# Designing a minibinder against a bacterial 4Fe-4S ferredoxin-type protein

How can a helical binder grip a surface made mostly of loops? This site on a bacterial 4Fe-4S ferredoxin-type domain-containing protein mixes nonpolar side chains with histidines, acids and exposed backbone. A partner has to cover the greasy parts while supplying hydrogen bonds to any polar groups it takes out of water.

The target sequence: MKILQTKPDMCTECHACEDACSFTLFKEEDREKAALRIGEFDPGTGMVAMTTCDQCGECIDLCPAEAIYRDQGGIVMINKDECVGCYACVGFCPRGAMFMHHHLLEPFKCTSCGACAEACPSGAVSLEEVPLEGVS

The starting binder, 83 residues long: QEPFIRNMFRIMYEKIEAEPDYYKAEEMAEESLRKLKKVKKVFSGFPESLSEAANEFSYFIYEKLGDVEIAERILELSIAFLQ

Predicted starting complex, target first:
């Protein structure tokens, strides 16, 4: 499966990845609708905090509506028609990469589309092939 | 799973209450109704808790939006959850 990889020491805090993501998912440049987050530069580490989904699938078995599944590529997806909006997956995501927005009743997450990687000028975000493995 | 029922309704309540545009709040109420039509299967082990929470939500929809039709449909679901 193809998942996002990050290099926090290469991030320039331009937020172009968030703009590209929100536009891809919702046709809006609204960073609160982006399925990744660029945080603040930490001068102690020389790094920018970067929150991305690693497609671990912890949310799949947690979902009481069984609305979360893996597609053929191994990417974790939310079936909006089956989602009941309980937000358990937001509260229990181990990376904090399951998101909510005040205009949406369903949570949303990264679909591994790669738009953020194409928008990133420094390569701090890239889309890379990894083996299909279960969460452990 | 009973805590997920309370959290689901709390989030629906909070998003609709916080929305200043009446028409957008109505759209959220309609979407909430669609989701509630599916929850009996999802939370089948907790019919009384589901019914009580849906009943409280129907009252909120009536008071906040004045939408008697949506509120009445939600109330009908709250009764149906006990069956």
């Amino acid at each position: 499966m193809k998942i996002l990889q990050t290099k926090p020491d290469m991030c320039t805090e331009c937020h172009a990845c968030e703009d590209a993501c929100s536009f891809t998912l919702f046709k809006e440049e609204d960073r609160e609708k982006a399925a990744l987050r660029i945080g603040e530069f930490d001068p102690g580490t020389g790094m920018v905090a970067m929150t991305t989904c690693d497609q671990c699938g912890e949310c799949i078995d947690l979902c009481p509506a069984e609305a979360i599944y893996r597609d053929q590529g191994g990417i974790v997806m939310i079936n909006k028609d089956e989602c009941v909006g309980c937000y358990a997956c937001v509260g229990f995501c181990p990376r904090g990469a399951m998101f909510m927005h005040h205009h949406l009743l369903e949570p949303f997450k990264c679909t591994s589309c790669g738009a953020c990687a194409e928008a990133c000028p420094s390569g701090a975000v890239s889309l890379e092939e990894v083996p299909l493995e279960g969460v452990s | 799973q009973e805590p997920f029922i309370r959290n689901m309704f709390r989030i629906m309540y909070e998003k609709i209450e916080a929305e200043p545009d009446y028409y957008k709040a109505e759209e959220m109420a309609e979407e909430s109704l669609r989701k509630l039509k599916k929850v009996k299967k999802v939370f089948s082990g907790f019919p009384e808790s589901l019914s009580e929470a849906a009943n409280e939500f129907s009252y909120f929809i009536y008071e906040k939006l004045g939408d008697v039709e949506i509120a009445e449909r939600i109330l009908e679901l709250s009764i149906a959850f006990l069956q």

Every structure and verdict here comes from computer prediction, with no laboratory measurement behind it.

The binder meets the target mainly through helices 1 and 3. Each variant is built on, and compared with, the best design so far, called the incumbent. Swapped residues always belong to the binder, and their contact partners to the target.

## Isoleucine in place of Lys15, glutamate in place of Met28

This pair is predicted to be severely damaging. In the incumbent, Lys15 on helix 1 hydrogen-bonds to the target's Tyr87 and the backbone of His101 and Leu104, while Met28 on helix 3 rests against His103. Isoleucine cannot donate those bonds, and glutamate adds charge at a packing position. The variant has no reliable pose, so these explanations are inferences.

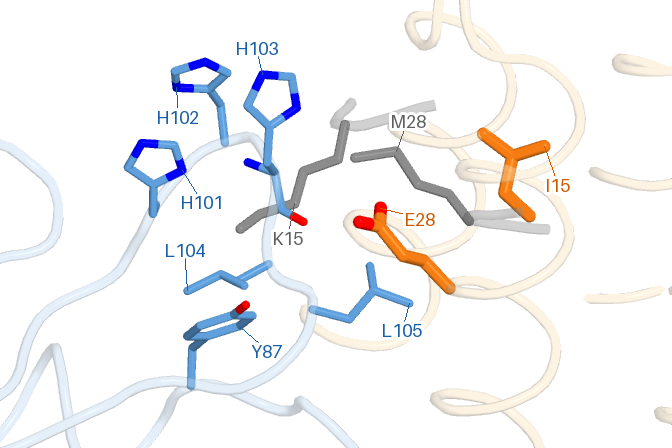
Ile15 and Glu28 overlaid on the incumbent's pose near Tyr87 and His103, with old side chains gray, new ones orange and target residues blue. Only one of the repeated predictions is pictured each time, with dashes for its possible hydrogen bonds; the text follows the consensus of the predictions, so the two can differ.

## Glutamine in place of Met8, isoleucine in place of Glu19, aspartate in place of Glu31

The variant comes out behind in the prediction, with its placement uncertain. Met8 normally covers the target's Val84 to Cys86, the loop residue Glu19 hydrogen-bonds to His103, and Glu31 on helix 3 lies against Leu105. A more polar cover, a lost bond or a shorter reach could each contribute.

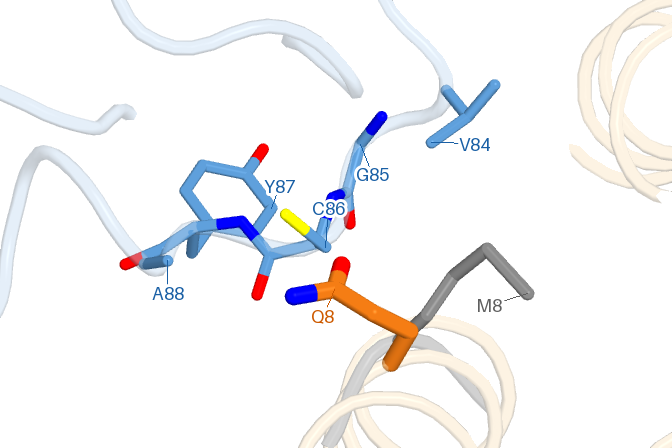
Gln8 overlaid on the incumbent's pose, beside the target's Val84 to Ala88.

## Valine in place of Lys35, glycine in place of Lys38, glutamine in place of Val42

These helix 3 swaps are predicted to be deleterious, and no trustworthy complex emerges. Lys35 salt-bridges to the target's Glu106, bonds to the Cys83 backbone and packs against Val84 and Leu105. Lys38 bonds to the Asp81 backbone, and Val42 covers Pro64 and Ala65. Removing both amines plausibly costs those polar links, and glycine also loosens helices.

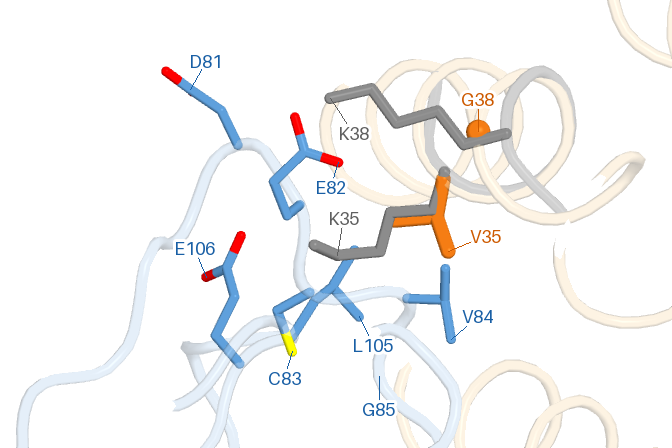
Val35 and Gly38 overlaid on the incumbent's pose, near the target's Asp81, Cys83 and Glu106.

## Glutamate in place of Met28, arginine in place of Lys35

The prediction puts this pair behind, without a dependable pose. Arginine keeps the positive charge, but its broad, flat tip may not fit between the target's Cys83 and Glu106. Glutamate at 28 could equally be responsible.

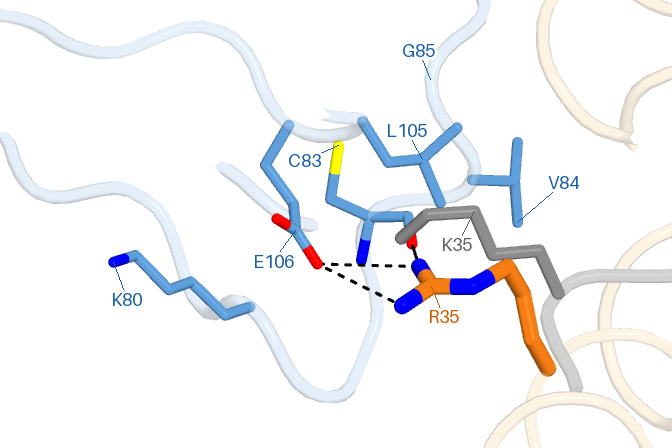
Arg35 near the target's Cys83, Val84 and Glu106.

## Histidine in place of Lys38, tryptophan in place of Val42

The combination is predicted to be damaging, and its docking is unresolved. Histidine may fall short of the target's Asp81 backbone, while tryptophan may crowd the spot where valine meets Pro64 and Ala65.

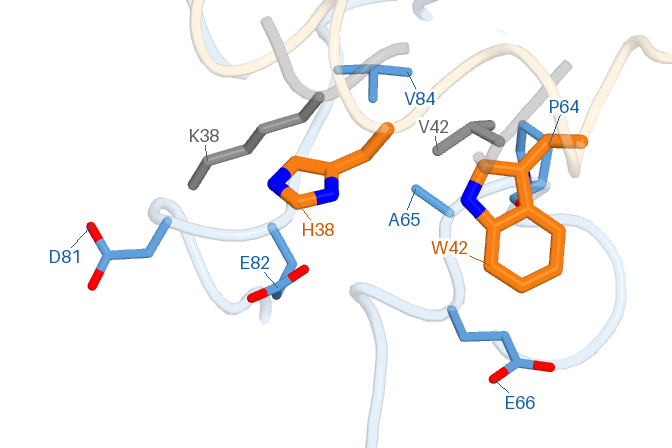
Trp42 and His38 near the target's Pro64, Ala65 and Asp81.

## Arginine in place of Gln1, phenylalanine in place of Met8, arginine in place of Lys38

This set is predicted to be neutral, although the binder shifts. Arg1 loses the original residue's faint contact with the target's Pro64. Phe8 packs against Leu105 instead of Val84 to Cys86, and Arg38 bonds to the backbone of Glu82 instead of Asp81. The binder's Asn7 gives up its bond to Cys86, so gains and losses appear to balance.

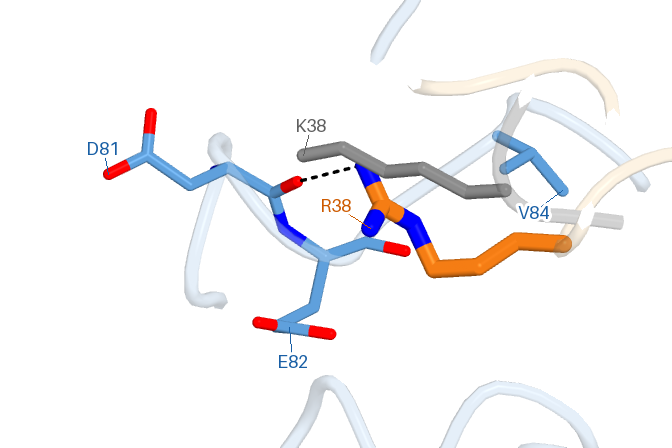
Arg38 beside the target's Asp81, Glu82 and Val84.

## Glycine in place of Gln1, glutamate in place of Ser32, serine in place of Lys38

These swaps are predicted to be deleterious, leaving no credible pose. Gln1 has little contact to lose. Ser32 on helix 3 grazes the target's Leu105, an awkward neighbor for a carboxylate, and serine at 38 is probably too short to reach the Asp81 backbone.

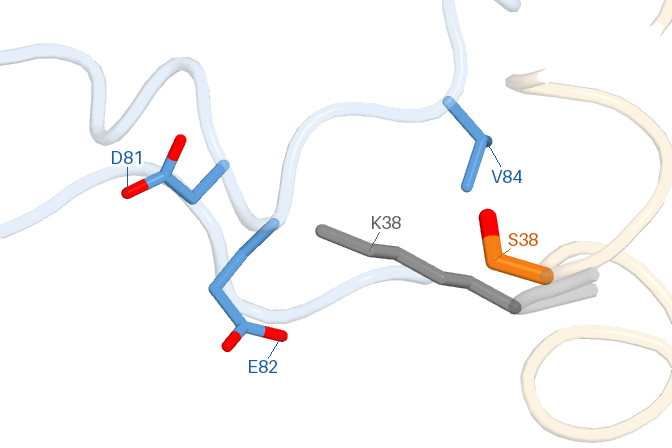
Ser38 near the target's Asp81, Glu82 and Val84.

## Proline in place of Asn7, glutamine in place of Met8

The pair comes out behind, and the prediction cannot place it firmly. Proline cannot reproduce the bond from Asn7 to the target's Cys86 backbone and tends to break helices. Glutamine again makes the neighboring packing position polar.

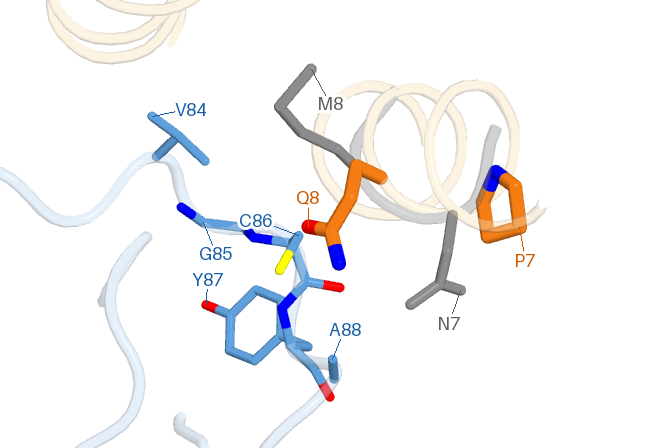
Pro7 and Gln8 overlaid on the incumbent's pose, near the target's Gly85 and Cys86.

## Isoleucine in place of Gln1, arginine in place of Met28, glutamine in place of Glu31

The trio is predicted to be tolerated, with no net change. The pose moves, and none of the new residues touches the target consistently. Packing by positions 28 and 31 disappears, but so does Glu31's close approach to the like-charged Glu106. The binder's Phe4 and Met8 find new partners, including Tyr87 and Leu105 respectively, which may compensate.

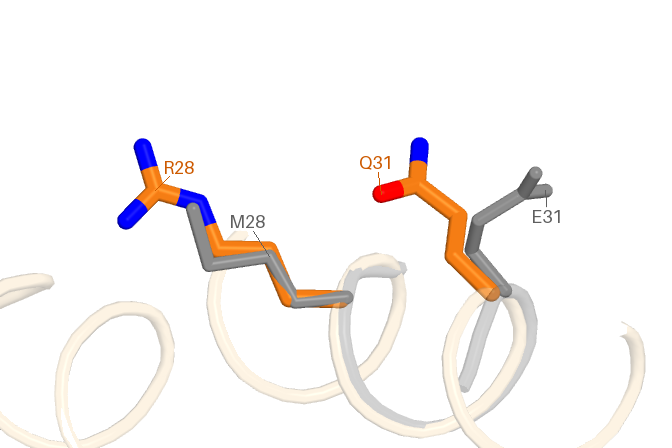
Arg28 and Gln31, with the old binder overlaid on the new pose and no target residue close enough to draw.

## Phenylalanine in place of Glu31, tyrosine in place of Lys35

Together the rings are predicted to be damaging, and no reliable complex forms in the model. Either might pack against the target's Leu105, but neither can replace the salt bridge to Glu106.

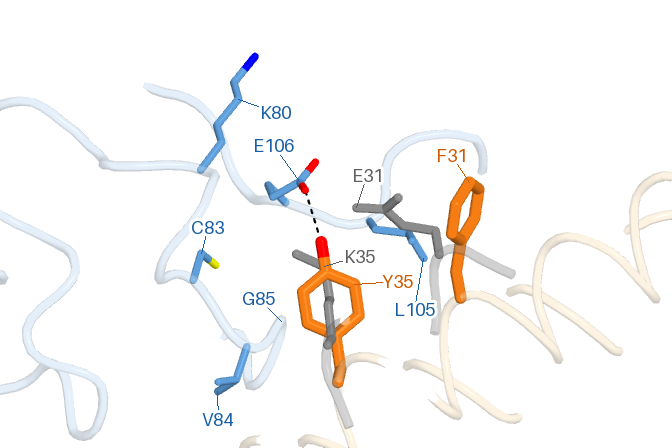
Phe31 and Tyr35 near the target's Val84, Leu105 and Glu106.

## Arginine in place of Glu19, asparagine in place of Glu31, alanine in place of Ser32

This variant falls behind in the prediction and lacks a settled pose. The changes beside the target's Leu105 are modest, whereas arginine reverses the charge of the residue bonded to His103. That reversal is a reasonable suspect, though it is not isolated.

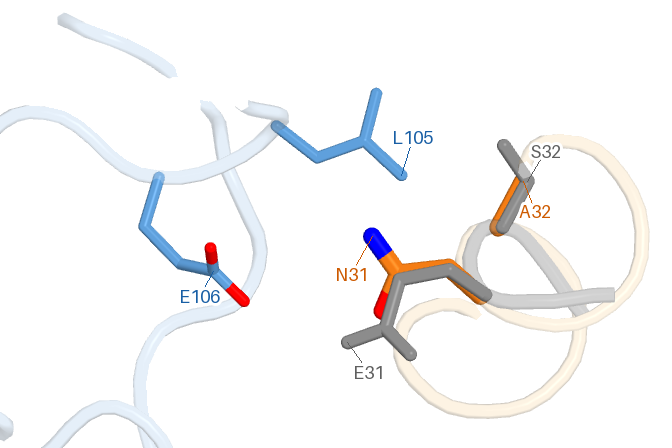
Asn31 and Ala32 overlaid on the incumbent's pose, by the target's Leu105 and Glu106.

## Phenylalanine in place of Lys15, tyrosine in place of Lys35, glutamate in place of Lys38

The swaps are predicted to be deleterious, with the binder's position left in doubt. All three lysines donate hydrogen bonds to target backbone. Glutamate at 38 cannot, and it also brings negative charge toward the target's acidic Asp81 and Glu82.

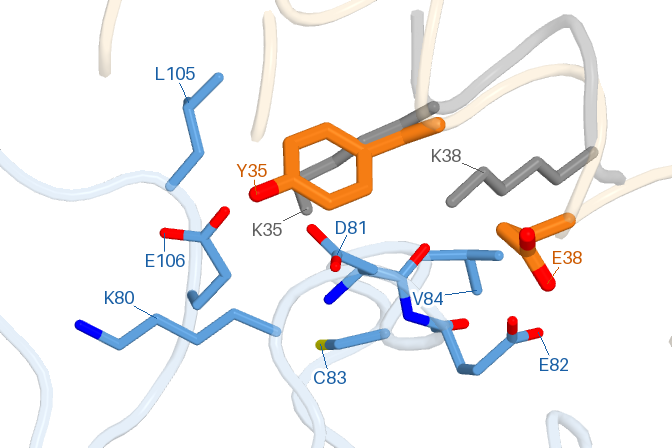
Tyr35 and Glu38 overlaid on the incumbent's pose, near the target's Asp81, Glu82 and Glu106.

## Proline in place of Ile11, lysine in place of Glu19, leucine in place of Phe43

The variant comes out far behind, with no convincing predicted pose. Ile11 packs against the target's Tyr87 from within helix 1, which proline is likely to distort. Lysine reverses the charge facing His103, and leucine shrinks the helix 3 side chain covering Pro64 and Val84.

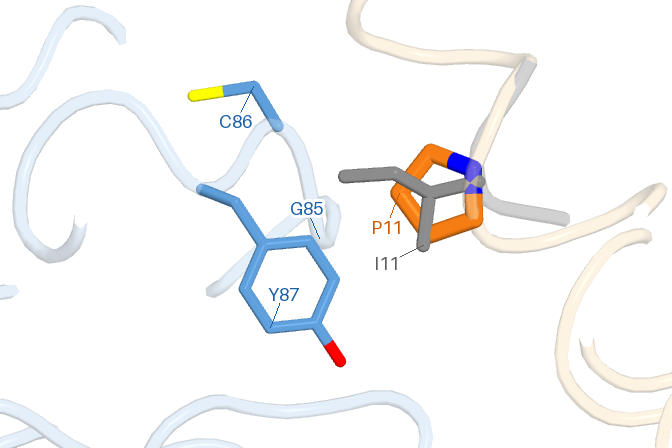
Pro11 overlaid on the incumbent's pose, near the target's Gly85 to Tyr87.

## Methionine in place of Phe4, aspartate in place of Glu19

This pair is predicted to be beneficial and becomes the incumbent. Met4 on helix 1 keeps the packing against the target's Pro64 and Ala88 but drops Phe92, and Asp19 retains the His103 bond. The binder's Lys15 and Met28 now reach Leu105, and Lys35 adds a bond to the Lys80 backbone. The smaller side chains may allow closer seating, though neither can be credited alone.

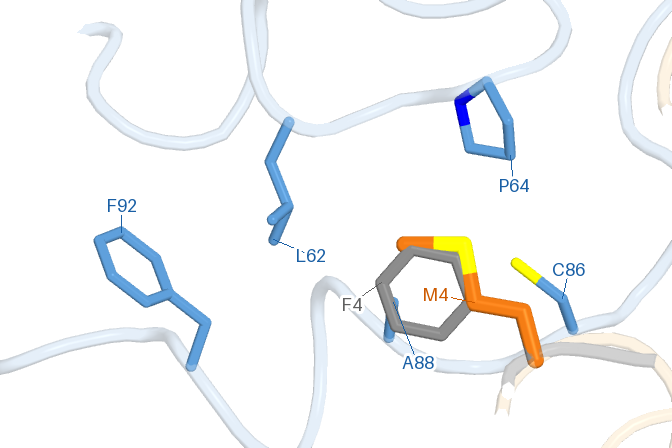
Met4 near the target's Pro64, Ala88 and Phe92.

## Asparagine in place of Gln1, leucine in place of Lys15, lysine in place of Glu31

The predicted effect is neutral, so the incumbent stays. Leu15 forfeits the backbone bonds but packs against the target's His102, His103 and Leu105, suggesting that nonpolar contact can substitute here. Lys31 removes the like-charge pairing with Glu106 yet only skims Leu105, and Asn1 makes no lasting contact. Asp19 and Met28 lose their hold on His103.

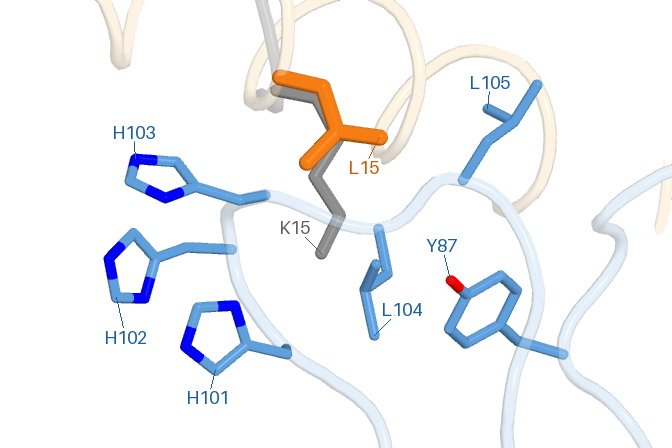
Leu15 beside the target's Tyr87 and His101 to Leu105.

## Arginine in place of Glu31, tyrosine in place of Phe43

These swaps are predicted to be damaging and yield no secure pose. Positive charge at 31 was just tolerated, so suspicion falls on arginine's bulk or on the new hydroxyl at 43, near the target's nonpolar Pro64 and Val84.

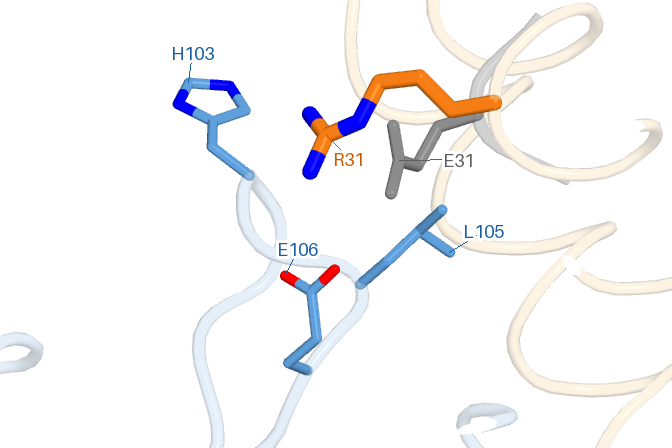
Arg31 near the target's His103, Leu105 and Glu106.

## Tyrosine in place of Met4, isoleucine in place of Ser32

The pair comes out far ahead in the prediction and takes over as incumbent. Tyr4 keeps the target's Pro64 and Ala88 as partners, while Ile32 packs against Leu105, which serine only grazed. The binder's Ile11 gains Met100, and Lys15 regains Tyr87 while leaving Leu105. Better nonpolar burial is a plausible cause, but the two swaps' shares are unknown.

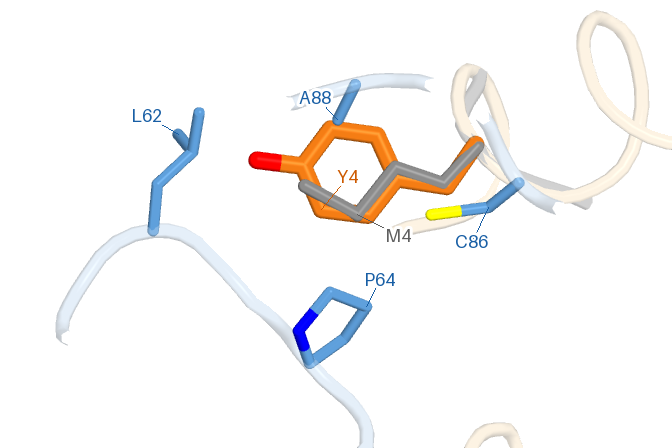
Tyr4 near the target's Leu62, Pro64 and Ala88.

## Lysine in place of Glu31, phenylalanine in place of Ile70, tyrosine in place of Phe81

This set is predicted to be advantageous and is carried forward. Lys31 still packs against the target's Leu105 and ends the like-charge pairing with Glu106, without forming a salt bridge. The other two swaps lie on helix 5 and make no steady target contact. Reduced repulsion may help, but an earlier variant with Lys31 was neutral, so changes within the binder could also matter.

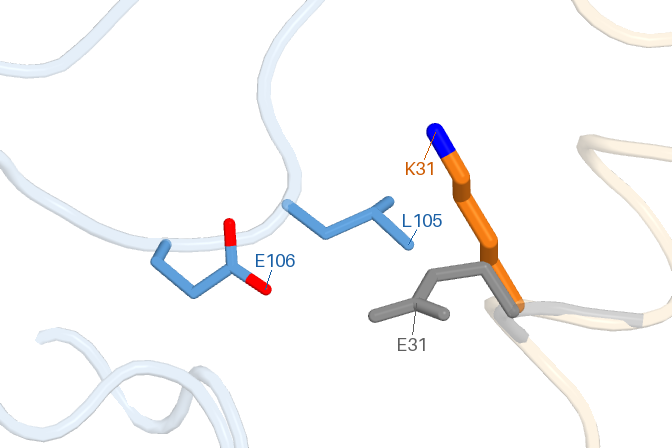
Lys31 beside the target's Leu105 and Glu106.

## Alanine in place of Ser51, lysine in place of Leu77

The pair is predicted to be strongly deleterious, with no believable pose. Neither original residue, on helices 4 and 5 respectively, steadily touches the target, so contacts do not explain the result. Lysine may disrupt the binder's own hydrophobic packing.

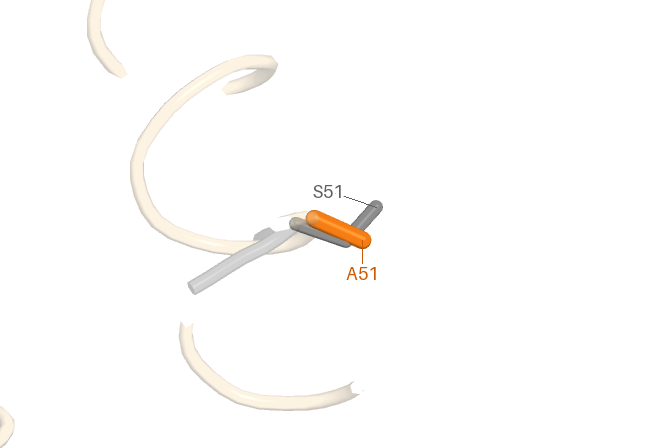
Ala51 overlaid on the incumbent's pose, with no target residue close enough to draw.

## The overall best design

The best design carries Tyr4, Asp19, Lys31, Ile32, Phe70 and Tyr81. It comes out far ahead of the start in the prediction, with a confidently modelled interface.

Its sequence: QEPYIRNMFRIMYEKIEADPDYYKAEEMAEKILRKLKKVKKVFSGFPESLSEAANEFSYFIYEKLGDVEFAERILELSIAYLQ

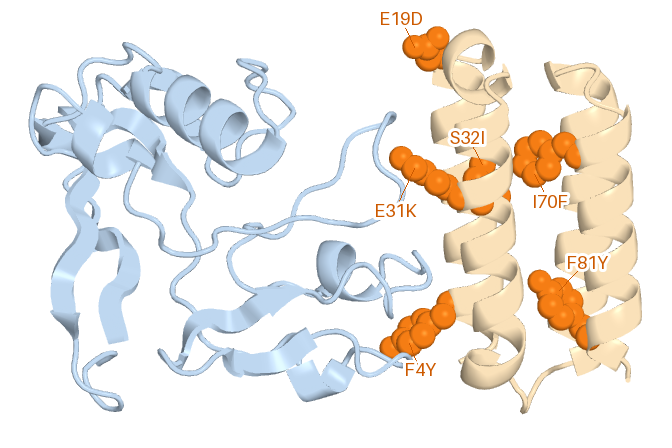
The final complex, with the target pale blue, the binder pale orange and side chains that differ from the start as orange spheres.

## What this target wants from a binder

The predictions favor nonpolar packing at two patches. Binder Tyr4, Val42 and Phe43 gather around the target's Pro64, while Met28, Ile32 and the hydrocarbon stem of Lys31 cover Leu105. Between them, Met8, Ile11 and Val39 cover the target's Val84 to Tyr87.

They also favor hydrogen-bond donors facing loop backbone: Asn7 and lysines at 15, 35 and 38. Lys35 additionally pairs with the target's Glu106, and every variant replacing it falls behind. Leucine at 15 and arginine at 38 are tolerated in combination with other swaps. A short acid at 19 suits the target's His103.

The predictions argue against proline in helix 1, glutamine at 8, glutamate at 28, positive charge at 19, and the replacements tried at 42 and 43. Charge at Leu77 may be harmful even away from the interface. Because swaps always come in groups, each preference remains an inference.